# Reading side-chain swaps in a minibinder for FAD synthase

The target is FAD synthase from a Candidatus Woesearchaeota archaeon: MRSVMVFGTFDPLHEGHRFLFREAKKHGDSLTVVVARDKNVLRVKGNEPAHKEQDRLRHVRAEPHVDRAVLGHIDDVYRILEETRPAVICLGYDQRAFTDTLEAELARRSITATVIRLPAYRPETYKSSLIKKSNSFSTA

The starting binder has 63 residues: SRAEELRRQGEALARETMREAPGAPYEEFIALARRLLEEYPPEDREEILRHFENFVALAAQLQ

A model of the two together, with the target as the first chain:
């Protein structure tokens, strides 16, 4: 079984996320989606998410390409990788800062995984969104 | 506690670095963080940097 992993908040789940799931699934047999914890959203963004993590988890679990959905860890965002050891980690177009940090951390923890950056979802169709428009500094 | 203090320092450093260098490549973030870490006791720097890196990764993950 070649497992694929993706990360996100999914608040709310939208067509860009469904595109992410479809593209990620092409790289393996099983897609695991890691859903961010409410506490971490508050900690980073300064506001609670619109949807509680259990609701966000439930919404993601219902998606047709998603084989498994789990909540991430609050204290060590990389611990889920040690626990699950996915073969492939797919990053959305605006998760660039995570790419650099992720590769360094995989090496430090002796985790073998292929990191793939997925294409952008139709940015001309969802202009206001590229969702992470409120400054992709956190992705830089 | 001591561990919590180092975590807060790493997160504060991450917020400061993101304000000072918006959109910068990761390598520039780390270089700036290392220079700012010179203000901290040498024995604390590695743990503070780990918390810095974790916060940056968390912020990117939430996009």
């Amino acid at each position: 079984m070649r497992s694929v992993m993706v990360f996100g908040t999914f608040d709310p789940l939208h067509e860009g996320h469904r595109f992410l799931f479809r593209e990620a699934k092409k790289h393996g047999d099983s897609l695991t989606v890691v859903v961010a914890r409410d506490k971490n959203v508050l900690r980073v963004k300064g506001n609670e998410p619109a949807h509680k993590e259990q609701d966000r988890l439930r919404h993601v679990r219902a998606e047709p390409h998603v084989d498994r959905a789990v909540l991430g860890h609050i204290d060590d965002v990389y611990r889920i990788l040690e626990e699950t050891r996915p073969a492939v980690i797919c990053l959305g177009y605006d998760q660039r800062a995570f790419t650099d940090t992720l590769e360094a951390e995989l090496a430090r923890r002796s985790i073998t995984a292929t990191v793939i950056r997925l294409p952008a979802y139709r940015p001309e169709t969802y202009k206001s969104s590229l969702i992470k428009k409120s400054n992709s500094f956190s992705t830089a | 506690s001591r561990a919590e203090e180092l975590r807060r320092q790493g997160e504060a450093l991450a917020r400061e670095t993101m304000r000072e260098a918006p959109g910068a490549p990761y390598e520039e973030f780390i270089a700036l963080a290392r220079r700012l870490l010179e203000e901290y006791p040498p024995e604390d720097r590695e743990e503070i940097l780990r918390h810095f890196e974790n916060f940056v990764a968390l912020a990117a993950q939430l996009q």

The site on the target includes a helical stretch carrying N40, V41, R43, V44 and K45, a patch running from D75 to Y78, and the aromatic residues F7 and F98. The binder meets it mainly with helix 3, while helix 1 approaches the target's R43 and helix 2 its D100 and T101.

Every structure and binding effect here is a computer prediction, not a measurement. Each variant is built from the running best and compared with it. Swapped residues always belong to the binder, and the partners they contact to the target.

## T17F/L62H

Q: T17, in helix 1, has no lasting contact. L62, in helix 3, rests against V41 and V44, and its backbone hydrogen-bonds to T9 and K45. What does T17F/L62H do?

A: The modelled interaction gets weaker, and the binder cannot be placed reliably. Polar histidine may suit the two valines poorly, though T17F could also contribute.

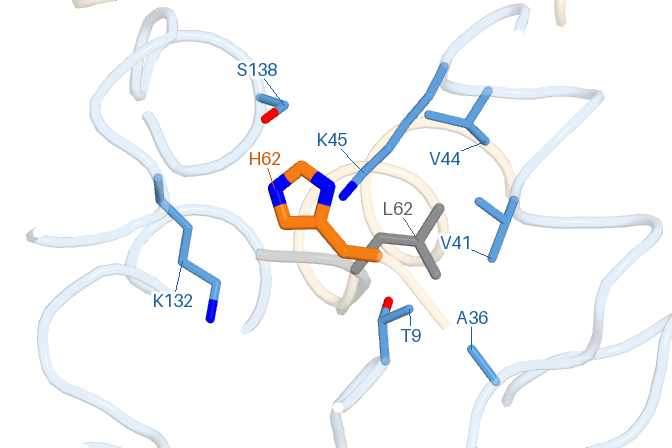
L62H laid onto the starting pose near target V41, V44 and K45, with the old side chain gray, the new one orange and target residues blue. Throughout, dashed lines are the polar contacts of just the one model drawn; the discussion ignores those that don't recur across predictions.

## E11D/N54Q

Q: E11, in helix 1, forms a salt bridge with R43. N54, in helix 3, only grazes D75, V77 and Y78. What follows when E11D/N54Q shortens one and lengthens the other?

A: The modelled interaction gets much stronger, making this the running best. D11 keeps the salt bridge and lies against R43. Q54 contacts D76 and Y78, and hydrogen-bonds to D76 and the V77 backbone. Its extra carbon probably supplies the reach, though the swaps share the credit.

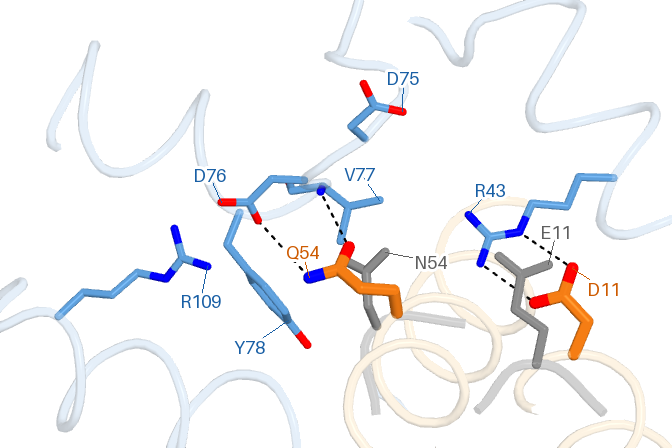
E11D/N54Q with target R43, D76, V77 and Y78.

## E53D/Q54N

Q: In helix 3, E53 brushes R108, while Q54 bonds to D76 and V77. How does shortening both with E53D/Q54N fare?

A: It is predicted to impair binding greatly. D53 just skims Y78 and T101, and N54 loses both hydrogen bonds, suggesting that asparagine is too short.

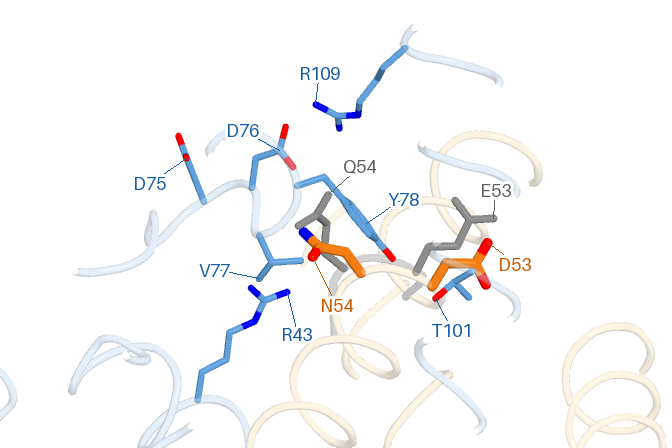
E53D/Q54N with target D76, V77, Y78 and T101.

## R15D/Q54N

Q: R15, in helix 1, hydrogen-bonds to the R43 backbone, and Q54 holds D76 and V77. What comes of R15D/Q54N?

A: The modelled interaction gets far weaker, with no dependable placement. The shorter residue at 54 is again a suspect, but the charge reversal at 15 may matter too.

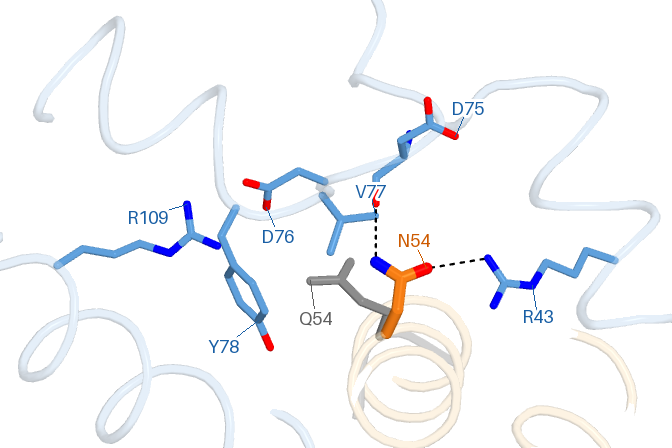
Q54N with target D75, D76, V77 and Y78.

## G10A/L62F

Q: G10, in helix 1, makes no regular contact. L62 sits against V41, V44 and K45. What is the effect of G10A/L62F?

A: The pair is predicted to impair binding severely. A10 stays out of contact, while F62 adds T9, A36 and N40. The binder's L58 loses its contact with R43, so the rigid ring may be nudging the helix aside.

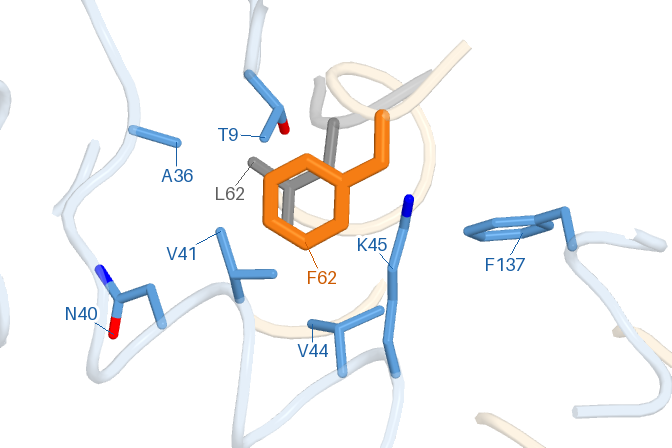
L62F with target T9, A36, N40, V41, V44 and K45.

## R15F/L62Y

Q: R15 bonds to the R43 backbone, and L62 contacts V41, V44 and K45. How do the two rings of R15F/L62Y fare?

A: The modelled interaction gets much weaker. F15 finds no lasting partner, and Y62 exchanges leucine's partners for A36 and N40. Position 62 seems to accommodate rings badly.

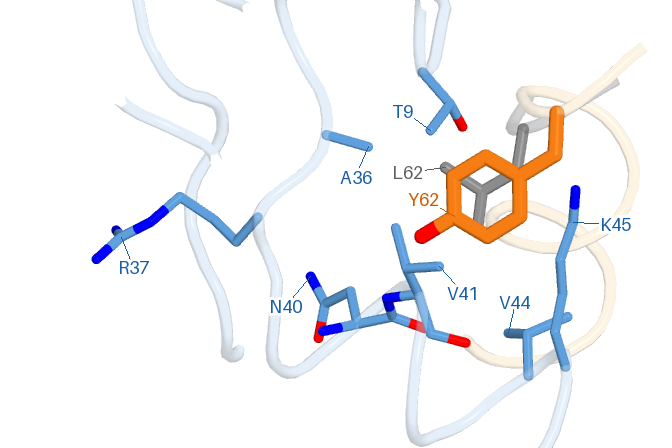
L62Y with target A36, N40, V41, V44 and K45.

## F55M/A59G

Q: In helix 3, F55 lies against R43 and V44, and A59 grazes V44. What does F55M/A59G change?

A: It is predicted to impair binding sharply. Both positions keep their partners, so the contacts do not explain it. Glycine may loosen the helix, or methionine may be a poor substitute for a flat ring.

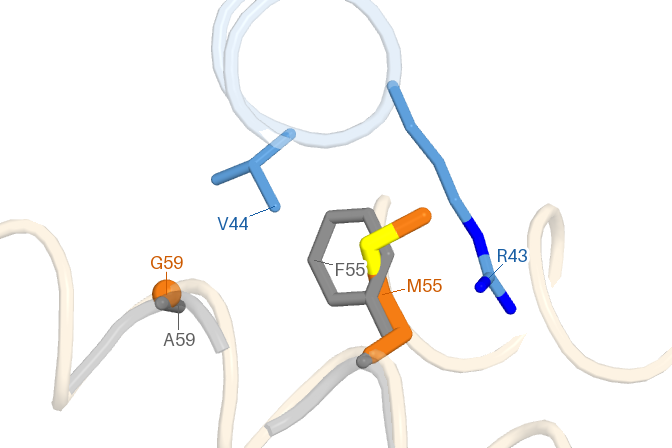
F55M/A59G with target R43 and V44.

## L58E/Q61N

Q: L58, in helix 3, nestles among N40, R43, V44 and V77. One turn along, Q61 contacts F7 and F98, with a backbone hydrogen bond to Q95. What about L58E/Q61N?

A: The modelled interaction gets far weaker, and the binder's position becomes uncertain. Burying a charge between valines is probably costly, and N61 may fall short of the aromatic rings.

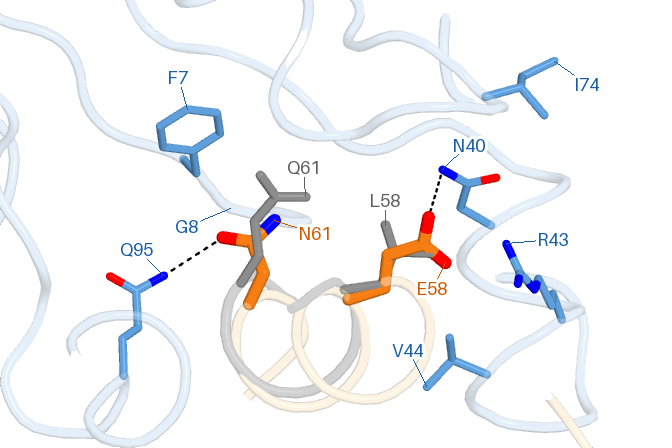
L58E/Q61N with target F7, N40, R43, V44 and Q95.

## R7K/L58K

Q: The binder's R7, in helix 1, lies against R43 despite their like charges. L58 contacts N40, R43, V44 and V77. Where does R7K/L58K lead?

A: This pair is predicted to impair binding heavily, again without a trustworthy placement. Both charges have now accompanied large losses at 58, suggesting a preference for a nonpolar side chain.

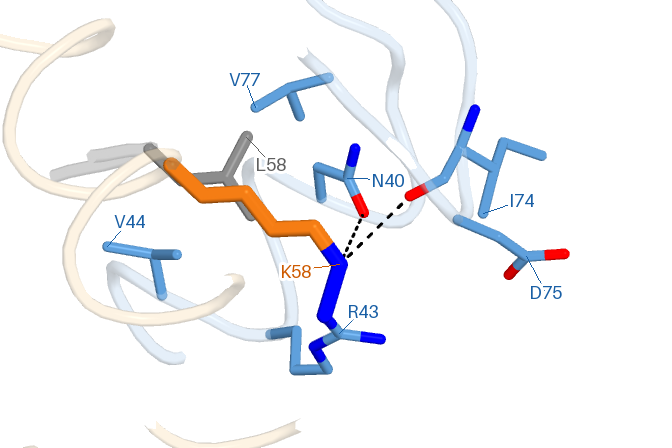
L58K with target N40, R43, V44 and V77.

## E53K/Q61S

Q: E53 lightly touches R108, and Q61 spans F7 and F98. What happens with E53K/Q61S?

A: The modelled interaction gets weaker. K53 skims T101, and S61 keeps F98 but loses F7 and the bond to Q95, probably for lack of length. The binder's Q54 also trades its two hydrogen bonds for one to the target's D75 backbone.

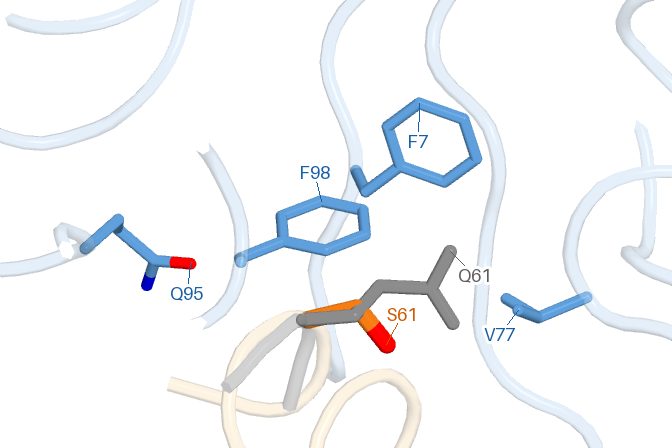
Q61S with target F7, V77, Q95 and F98.

## Q54N/A59S

Q: Q54 bonds to D76 and V77, while A59 brushes V44. What does Q54N/A59S bring?

A: It is predicted to impair binding greatly. S59 still brushes V44, and N54 leaves the D76 patch to hydrogen-bond with R43. Three different pairings with Q54N have now given large losses, which points to that shared swap.

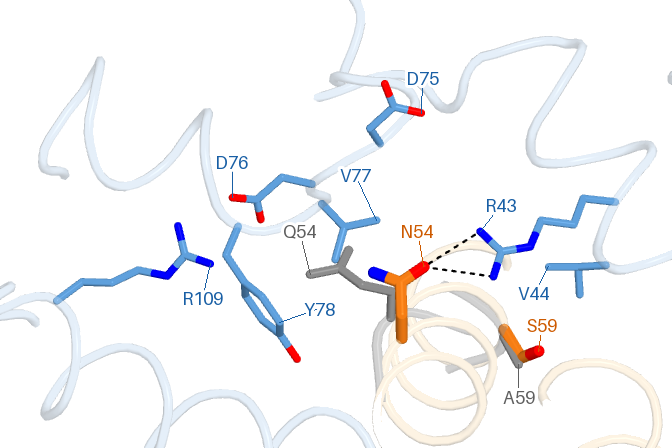
Q54N/A59S with target R43, V44, D76 and V77.

## A57L/Q63L

Q: A57, in helix 3, lies against Y78 and F98. Q63, at the chain's end, contacts D94. How does A57L/Q63L perform?

A: The modelled interaction gets much weaker. L57 exchanges F98 for T101, L63 adds F98, and the binder's Q54 loses both hydrogen bonds. Extra bulk at 57 may wedge the helix away.

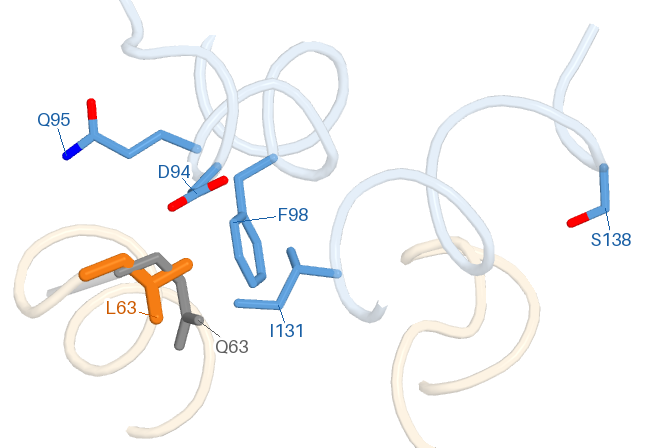
Q63L with target D94, Q95 and F98.

## D11E/F55W

Q: D11 forms a salt bridge with R43, and F55 covers R43 and V44. What results from enlarging both with D11E/F55W?

A: The change is predicted to impair binding severely. E11 loses the salt bridge, W55 retains only V44, and the binder's L58 also parts from R43. Glutamate made that bridge in the starting design, so tryptophan may be disturbing the fit around R43.

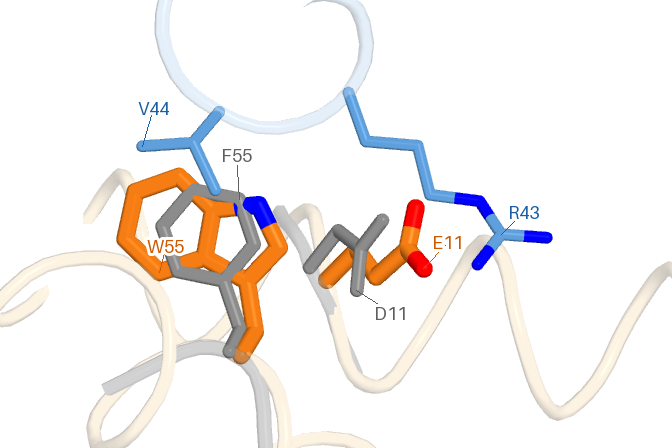
D11E/F55W with target R43 and V44.

## R15A/L58V

Q: R15 bonds to the R43 backbone, and L58 reaches N40, R43, V44 and V77. What does trimming both with R15A/L58V do?

A: The modelled interaction gets far weaker. A15 has no regular partner, and V58 keeps only N40 and V44. Valine is nonpolar, but is probably too short and also favors helices less.

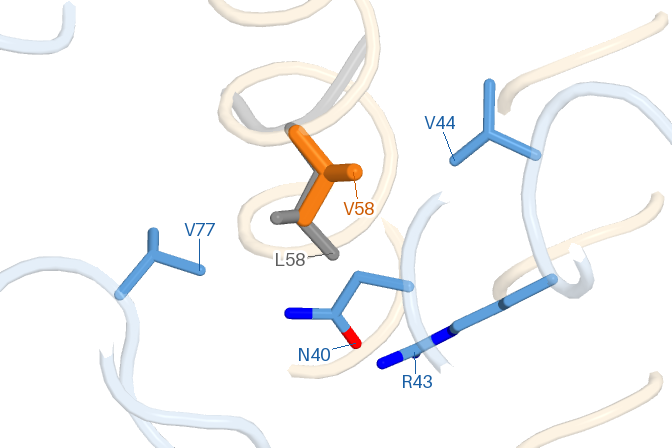
L58V with target N40, R43, V44 and V77.

## Q54M/L62M

Q: Q54 hydrogen-bonds to D76 and V77, and L62 rests on V41, V44 and K45. How does Q54M/L62M compare?

A: Predicted binding is about unchanged, and the running best stays. M54 lies along D76, V77 and Y78 without those bonds, while M62 adds A36 and N40. Reach may matter more than hydrogen bonding at 54, and a flexible chain seems acceptable at 62, though the effects could offset each other.

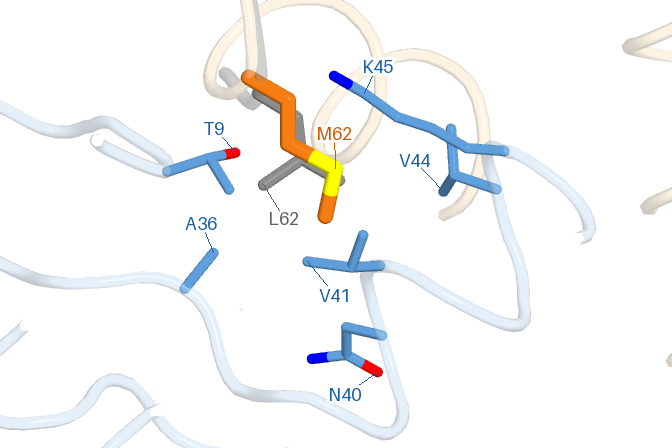
L62M with target A36, N40, V41, V44 and K45.

## L58M/Q63R

Q: L58 contacts N40, R43, V44 and V77, and Q63 contacts D94. What is the result of L58M/Q63R?

A: The modelled interaction gets weaker. Both new residues keep the same partners, so the contacts leave the cause unclear. Leucine's branched shape may simply fit better at 58.

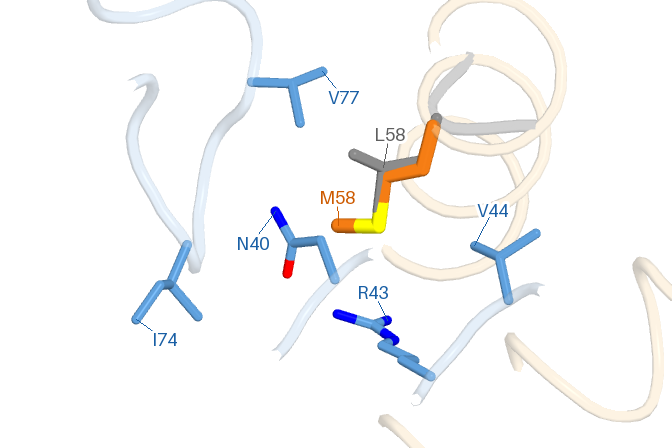
L58M with target N40, R43, V44 and V77.

## F55Y/Q61M

Q: F55 lies against R43 and V44. Q61 contacts F7 and F98, and its backbone bonds to Q95. What does F55Y/Q61M do?

A: It is predicted to improve binding and becomes the running best. Y55 keeps its partners, and M61 adds V77 to those glutamine had. A long nonpolar chain plausibly suits this greasy patch, although neither swap is tested alone. The binder's R15 loses its hydrogen bond, which therefore appears dispensable.

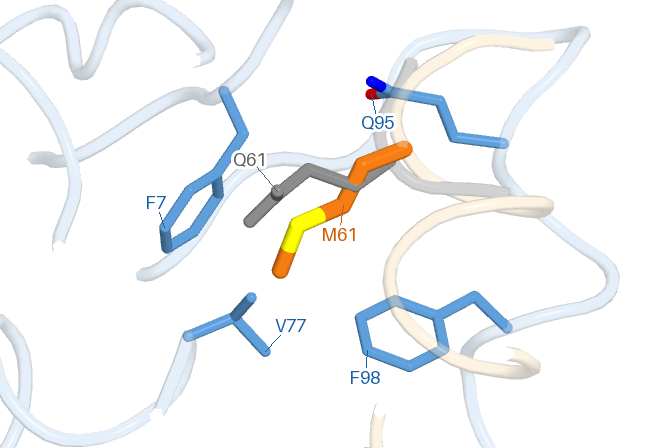
Q61M with target F7, V77, Q95 and F98.

## The resulting design

The overall best carries E11D/N54Q/F55Y/Q61M. Its modelled interaction is much stronger than the starting design's, and its interface is predicted with confidence.

Its sequence is: SRAEELRRQGDALARETMREAPGAPYEEFIALARRLLEEYPPEDREEILRHFEQYVALAAMLQ

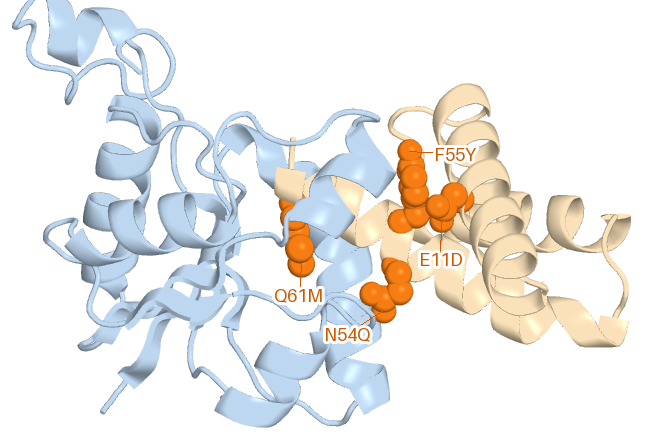
The whole final complex, with the target pale blue, the binder pale orange and the side chains that differ from the start as orange spheres.

## What this target wants

Binder helix 3 carries the interface. Since all swaps come in pairs, preferences at single positions are inferences.

The predictions favor leucine at 58, between the target's V44 and V77, and leucine or perhaps methionine at 62, against its V41, V44 and K45. Position 61 suits a long side chain, with methionine reaching the target's F7, V77 and F98. Position 54 needs the length of glutamine, or possibly methionine, to meet the target's D76 and V77. Around the target's R43, the favored arrangement is tyrosine or phenylalanine at binder position 55 and aspartate at 11. Alanine suits 57, close against the target's Y78 and F98.

The predictions argue against charge or shortening at 58, rings at 62, asparagine at 54, short polar residues at 61, tryptophan at 55, bulk at 57 and glycine within helix 3. Touching more of the target is no guarantee of stronger predicted binding, because a larger side chain can come with lost contacts elsewhere.